The target is a mitochondrial transcription termination factor family protein from Pentapetalae, possibly a single domain of it: MLKKCKRLEGVQRERACENWDYLKSIGIQERKLPSIVVKCPKILTLHLDEKLIPMVQCLATLGTKPREVASAITKFPHILSHSVEEKLCPLLAFFQALEVPEKQLGLSELDLQKVAVNFPEVLCRDVNKILRPNYTYLKGCGFEGGQIVALVTGYPPILIKSISNSLEPRIKFLVEEEIGVKAEDFKAKEYTL

The starting design is a minibinder of 63 residues: LERLKRYVKAFRDGAILVRRLVKNGMSKKQAFNEAVKKYGDKLSPKMLIKFKDFLREELKMLN

The predicted pose of the binder on its target:
């Protein structure tokens, strides 16, 4: 296993073993760890005390249960490779300020907990390069302020989907057919048949 | 992680402030400066740089 990896230096090997054991200790099944590492090899080289533990604790502090944290990490392990404050702060602030007129709130803490548990890939995307362009596109479609919040709350991945390949065709179809646009219209079910 | 919540609050409130100030007629430059003045001392030097970038992008969306 890890001890047989000839490409790891002694310090990196010790760190990899510590990180592997830590991931087991937070409830990730050992049989799942190889696939997690294949998806995100950086996990085994991260500093345990400065990177891994703080991010796991941050996810737990969002109000997620231990099983939910382990599940989210298994689903999208890249979340662990990011800096807590540099990555999550602007992203959480963006969602909380989304379409806030002075007396209307964006996504709640409960909504953000659901994003972390159900759609962890959203937490890994760049706010300025991905989330803001998608939000700007939705604003340009003529949705009222409350409609965009409802779409994002109902299906957060709408902010990370390809505009040209996913959002635009669906929105144009729904508008042309006078069907109306809801969060359900963007859910992955229609793609995975 | 109490610190993350303080930073998120500052970023959120800063974004809301610049939107309100510009909507009420203040220039983007003045609104940026007001938000940095009001919230910037609550942030580490590194996070202050991120906050300024965050505000610049917020102000771009107001076109």
């Amino acid at each position: 296993m890890l001890k047989k990896c000839k490409r790891l230096e002694g310090v990196q090997r010790e760190r990899a073993c510590e990180n592997w054991d830590y991931l087991k200790s937070i409830g990730i099944q050992e049989r799942k760890l190889p696939s997690i590492v294949v998806k995100c090899p950086k996990i085994l080289t991260l500093h345990l005390d400065e990177k891994l533990i703080p991010m796991v604790q941050c996810l737990a502090t969002l109000g997620t249960k231990p099983r939910e944290v382990a599940s989210a990490i298994t689903k999208f392990p890249h979340i662990l490779s990011h800096s807590v404050e540099e990555k999550l702060c602007p992203l959480l602030a963006f969602f909380q300020a989304l379409e806030v007129p002075e007396k209307q709130l964006g996504l709640s803490e409960l909504d953000l907990q659901k994003v972390a548990v159900n759609f962890p890939e959203v937490l890994c995307r760049d706010v300025n390069k991905i989330l803001r362009p998608n939000y700007t596109y939705l604003k340009g479609c003529g949705f009222e302020g409350g409609q965009i919040v409802a779409l994002v709350t109902g299906y957060p991945p709408i902010l990370i989907k390809s505009i040209s390949n996913s959002l635009e065709p669906r929105i144009k179809f729904l508008v042309e057919e006078e069907i109306g646009v809801k969060a359900e219209d963007f859910k992955a079910k229609e793609y995975t048949l | 992680l109490e610190r993350l919540k303080r930073y998120v609050k500052a970023f959120r409130d800063g974004a809301i402030l610049v939107r309100r100030l510009v909507k009420n007629g203040m220039s983007k430059k003045q609104a940026f400066n007001e938000a940095v003045k009001k919230y910037g001392d609550k942030l580490s030097p590194k996070m202050l740089i991120k906050f300024k970038d965050f505000l610049r992008e917020e102000l771009k969306m107001l076109n």

The site is mostly helical. At its center is a largely nonpolar patch formed by the target's Cys89, Pro90, Leu92, Ala93, Phe94 and Ala97, with acidic Glu85 and Glu86 on one flank and Arg132 and Tyr135 on another. The binder meets it with helices 1 and 3, laying Val8, Phe11 and Phe54 across the middle. Nothing here has been tested at the bench; every structure and outcome is a model's prediction.

We begin with R12Q and K46R, which together are inferior to the starting design by the score. In helix 1, Arg12 lies along the target's Ala93, Gln96 and Ala97 and hydrogen-bonds to Gln96. The shorter glutamine touches Ala93 and Leu98 and gives up that bond, while the binder's Arg19 lets go of Ala97. In helix 3, Arg46 keeps the salt bridge that lysine makes with the target's Glu86. Suspicion falls on position 12, though the pair cannot prove it.

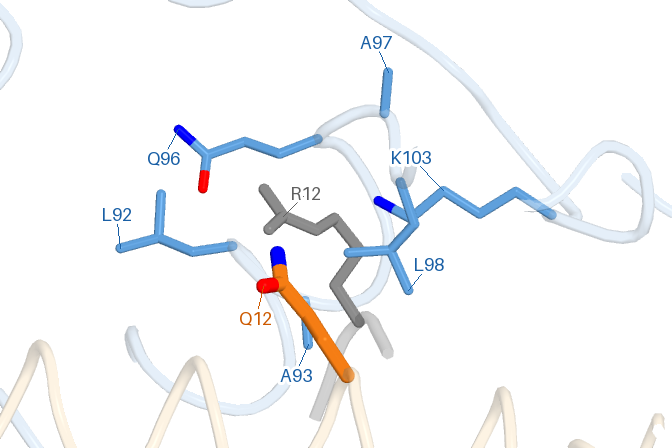
R12Q, with the old side chain in gray, the new one in orange and target residues, including Ala93, Gln96 and Leu98, in blue. Dashes in these pictures mark polar contacts in a single prediction; only those that persist from model to model count as bonds in the text.

Returning to the start, we make K5R and I16L, both in helix 1, and the score rates the result superior. Lys5 has no steady partner, whereas arginine, with its longer reach, forms a salt bridge to the target's Glu109. Leucine at 16 rests on the target's Ala97, where isoleucine touched Val100. Either could be helping, and both go forward in what becomes the current lead.

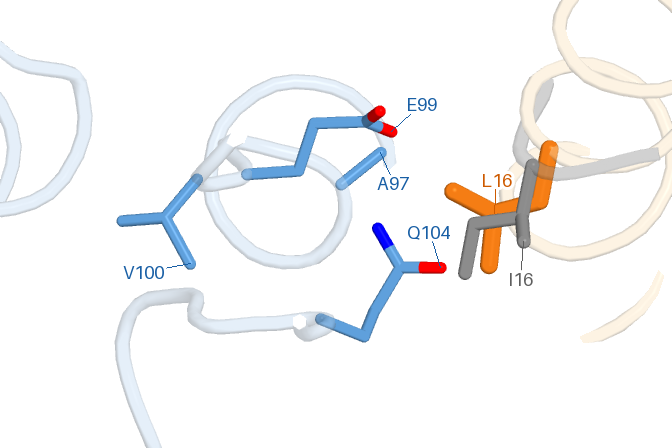
I16L beside the target's Ala97, Glu99, Val100 and Gln104.

Next comes R19N, which scores as inferior to the current lead. Arg19 reaches from helix 1 to lie against the target's Ala97 and hydrogen-bond to its backbone. Asparagine can donate hydrogen bonds too, but it is probably too short, and it finds no lasting contact. A new touch between the binder's Met61 and the target's Thr136 does not compensate, so arginine stays.

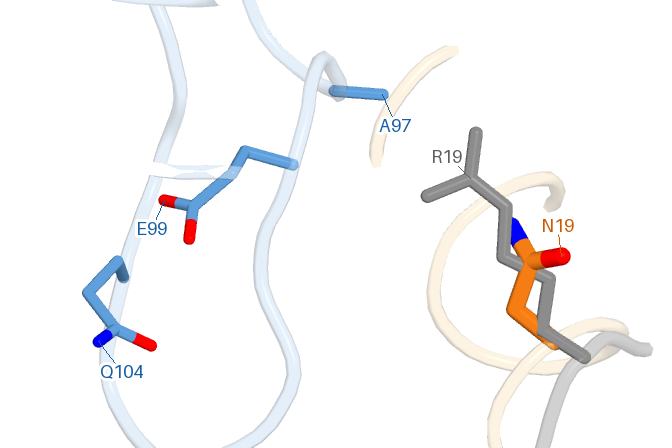
R19N with the target's Ala97, Glu99 and Gln104.

Round four pairs L1S with K50I, and the design is superior by the score. At the binder's N-terminus, leucine's packing against the target's Thr61 gives way to a backbone hydrogen bond from Ser1. In helix 3, Lys50 leans on the target's Glu86 without forming a salt bridge; isoleucine keeps that contact and adds Pro90. A branched hydrocarbon plausibly suits the proline ring, although we cannot divide the credit. The binder's Arg3 and Leu4 lose some packing, but both substitutions enter the current lead.

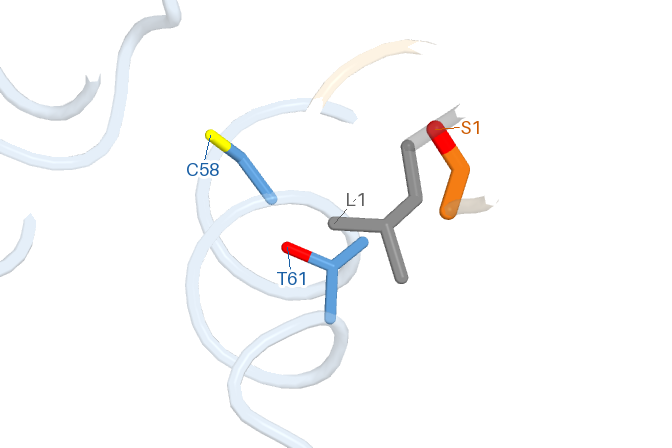
L1S near the target's Cys58 and Thr61.

With N33D, the score is essentially level. This position is in the binder's helix 2, and neither the amide nor the acid makes steady contact with the target. The added charge apparently has little to act on, and the current lead stands.

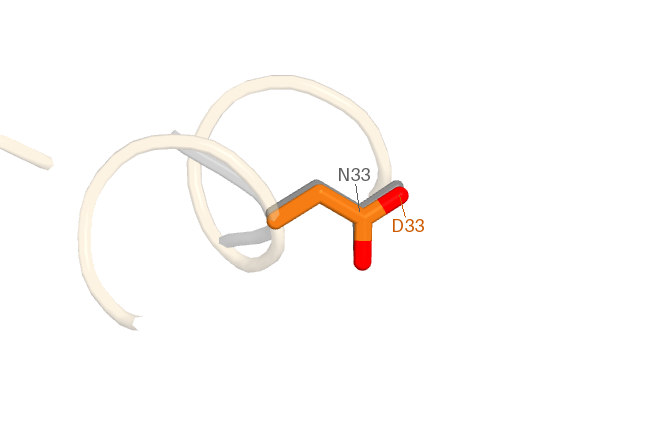
N33D, with no target residue close enough to draw.

Now take R19F with I50K, a combination that is far inferior by the score. Phenylalanine touches the target's Pro101, but its ring cannot supply arginine's hydrogen bond to the Ala97 backbone. Restoring lysine at 50 forfeits the contact with Pro90, and the binder's Val8 and Arg12 both come off Ala93. The losses fit what we have seen at each position, without telling us which costs more. We keep neither substitution.

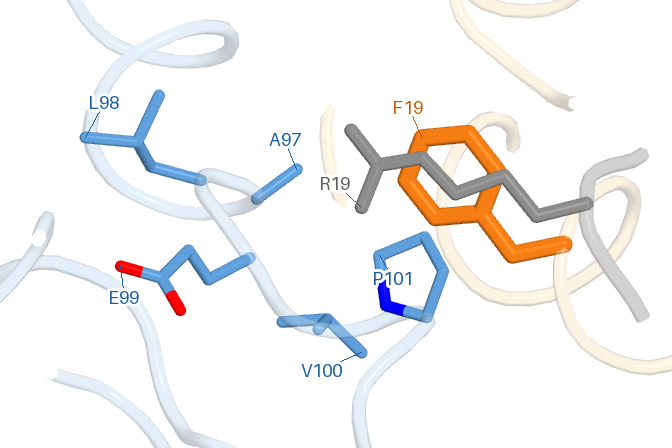
R19F alongside the target's stretch from Ala97 to Pro101.

The following round makes R3N and R5N, and the score places it far below the current lead. These arginines, early in helix 1, form salt bridges with the target's Glu85 and Glu109, respectively. Asn3 only brushes Glu85, and Asn5 only grazes Thr61. The binder's Ser1 also loses its hydrogen bond, and Met47 leaves the target's Glu86. Short, neutral side chains seem poorly matched to these acidic partners, and both arginines remain.

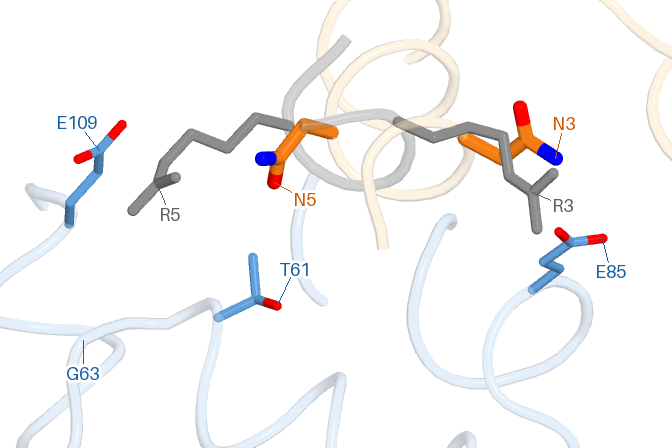
R3N and R5N with the target's Thr61, Gly63, Glu85 and Glu109.

N33D returns, this time with L43V, and the score shows no real difference. Position 43 is in a binder loop, where neither leucine nor the smaller valine engages the target, and position 33 again has no partner. The current lead is unchanged.

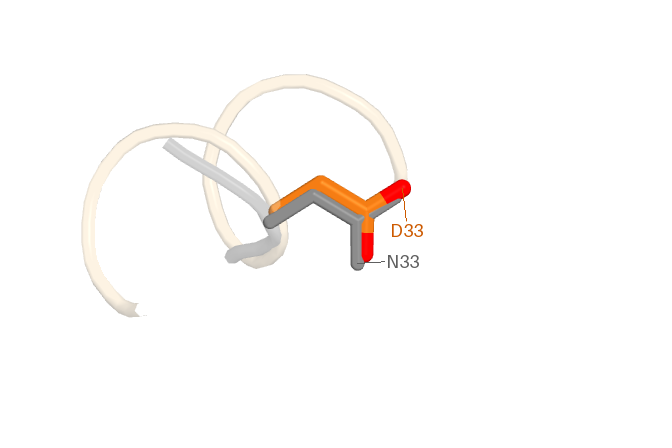
N33D, shown with no target residue in range.

Combining L43V with Q30E likewise scores about even. Position 30, in the binder's helix 2, stays clear of the target whether neutral or acidic, as does Val43. The hydrogen bond from Ser1 to the target's Thr61 disappears at no evident cost, suggesting that it carries little weight. Neither substitution is adopted.

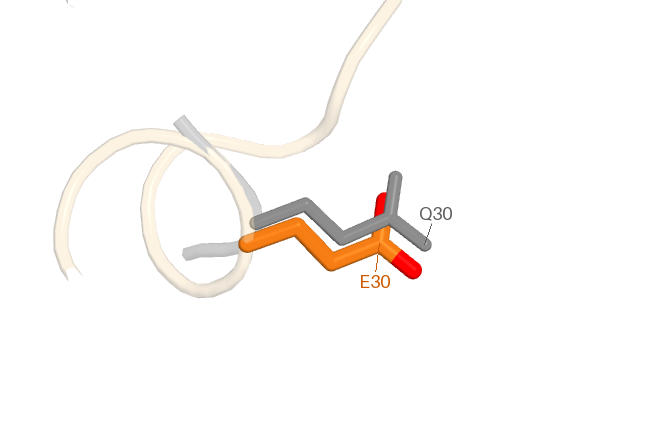
Q30E, with no target residue near enough to appear.

We turn to helix 3 for F54L and M61V, which prove far inferior by the score. The ring of Phe54 spans the target's Pro90, Ala93 and Phe94, while leucine reaches only Pro90. Met61 lies along the target's Arg132 and Tyr135, while the shorter valine just skims Arg132 and Thr136. The binder's Phe11 and Arg12 lose some packing too. Both replacements remain hydrophobic, so lost size and shape are the likely trouble, though neither is tested alone. The originals stay.

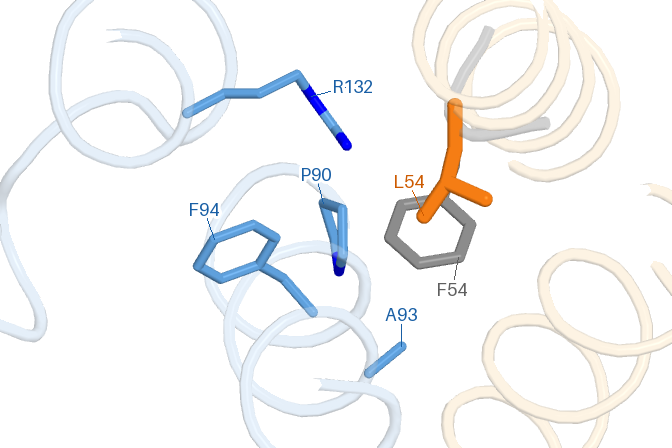
F54L against the target's Pro90, Ala93, Phe94 and Arg132.

R3H, made on its own, is inferior by the score. Histidine is shorter than arginine and mostly uncharged at neutral pH, and the salt bridge to the target's Glu85 is gone. The binder's Leu4 and Tyr7 leave that glutamate as well, and Met47 leaves Glu86. Leu4 settles toward the target's Cys58 and Val84, and Arg5 finds the Thr61 backbone, but these gains fall short. We keep Arg3, inferring that it helps hold this end of the helix in place.

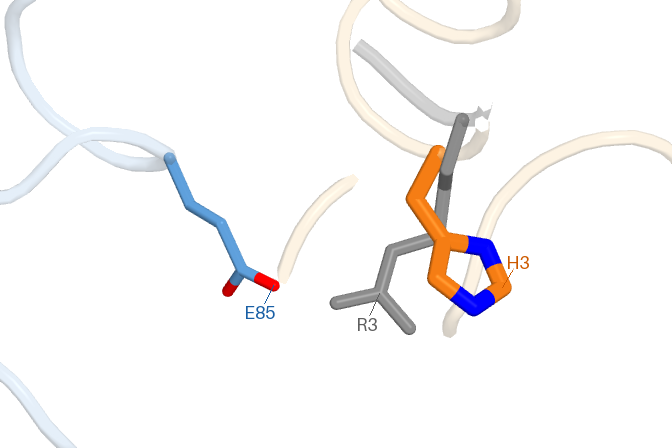
R3H next to the target's Glu85.

For R20N with F54Y, the score is roughly a tie. Position 20, in helix 1, has no steady target contact in either form. Tyr54 still covers the target's Pro90 and Ala93, although it drops Phe94. Set beside leucine, this suggests that an aromatic ring serves the position and an added hydroxyl is tolerated. The current lead keeps Arg20 and Phe54.

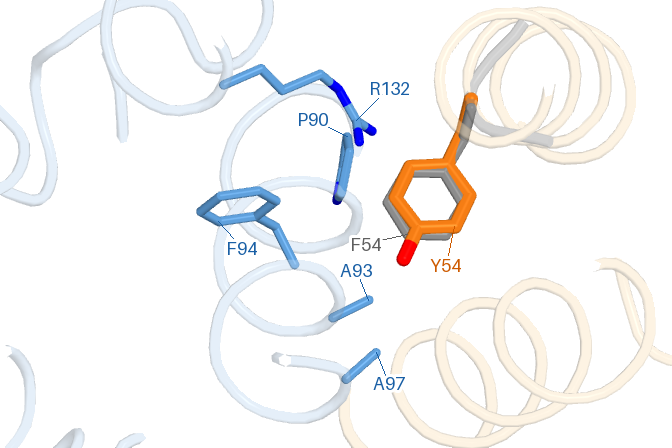
F54Y among the target's Pro90, Ala93, Phe94, Ala97 and Arg132.

Then we try L16F, and by the score it is superior. Phenylalanine sits on the target's Ala97 just as leucine does, and the only other difference is that the binder's Arg12 no longer touches Ala93. The broader ring may cover the surface better, but the contacts do not explain the gain. Since this is a single substitution, we can still credit it, and Phe16 joins the current lead.

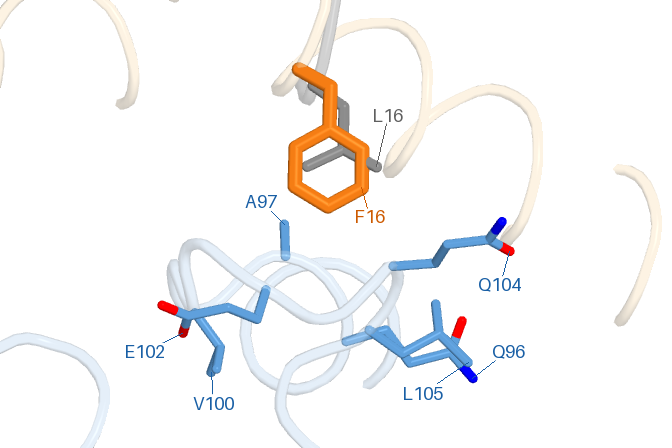
L16F with the target's Gln96, Ala97, Val100, Gln104 and Leu105.

In another round on helix 1, L4D and Y7I give a design the score judges inferior. Leu4 rests on the target's Glu85 and Cys89. Aspartate touches Val84 and Cys89 but brings a negative charge close to Glu85, which should be repulsive. Ile7 keeps tyrosine's contact with Glu85 and adds Cys89, yet the binder's Phe11 and Met47 both lose Cys89, and Phe11 also loses Ala93. Repulsion and disturbed packing may each contribute, and both substitutions are dropped.

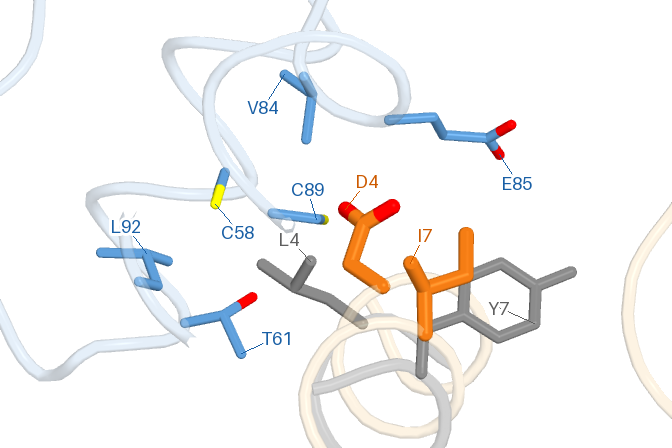
L4D and Y7I near the target's Val84, Glu85, Cys89 and Leu92.

R12K comes out far inferior by the score. In the current lead, Arg12 hydrogen-bonds to the target's Gln96 and lies against Gln96, Ala97 and Leu105. Lysine keeps the charge but retains only the packing on Gln96. Glutamine lost the same hydrogen bond, so the position seems to need arginine's reach and its flat guanidinium group. Arg12 stays.

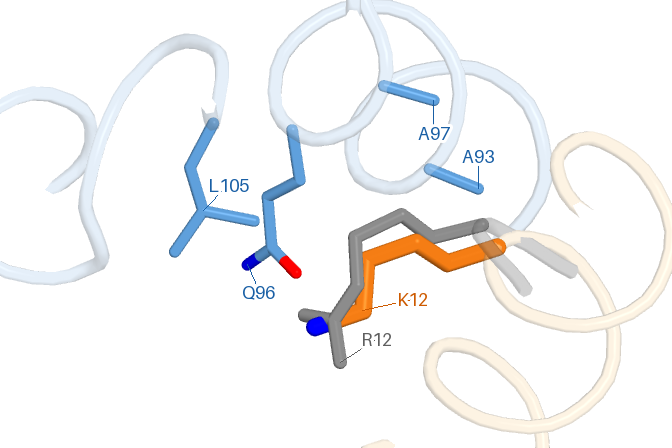
R12K with the target's Ala93, Gln96, Ala97 and Leu105.

The best design overall therefore carries L1S, K5R, I16F and K50I. It is far superior to the start by the score, and its interface is predicted with confidence: SERLRRYVKAFRDGAFLVRRLVKNGMSKKQAFNEAVKKYGDKLSPKMLIIFKDFLREELKMLN

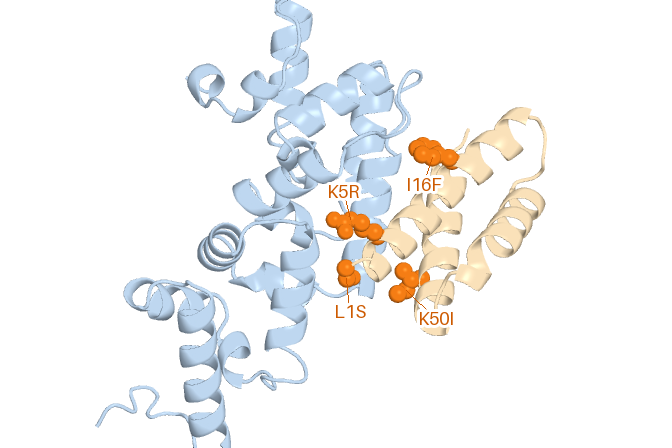
The final complex, with the target in pale blue, the binder in pale orange and side chains that differ from the start as orange spheres.

So what does this target want? Across its nonpolar center, the predictions favor hydrophobic coverage from the binder: Leu4, Val8 and Phe11 around Cys89, phenylalanine at 16 over Ala97, isoleucine at 50 against Pro90, and an aromatic ring at 54 over Pro90 and Ala93. A long side chain such as Met61 appears to suit the target's Arg132 and Tyr135. The evidence at 4, 50, 54 and 61 comes from paired substitutions, and Val8 and Phe11 were never varied.

Around that center, the predictions favor binder arginines: at 3 for Glu85, at 12 for Gln96, at 19 for the Ala97 backbone and, less certainly, at 5 for Glu109. The binder's Lys46 and Glu58, both retained from the start, pair with the target's Glu86 and Arg132. What the predictions discourage is replacing those arginines, even with lysine at 12, and probably also shrinking the hydrophobic side chains at 54 and 61 or placing an acid beside Glu85. The substitutions tried at binder positions 20, 30, 33 and 43, away from the interface, make little difference to predicted binding.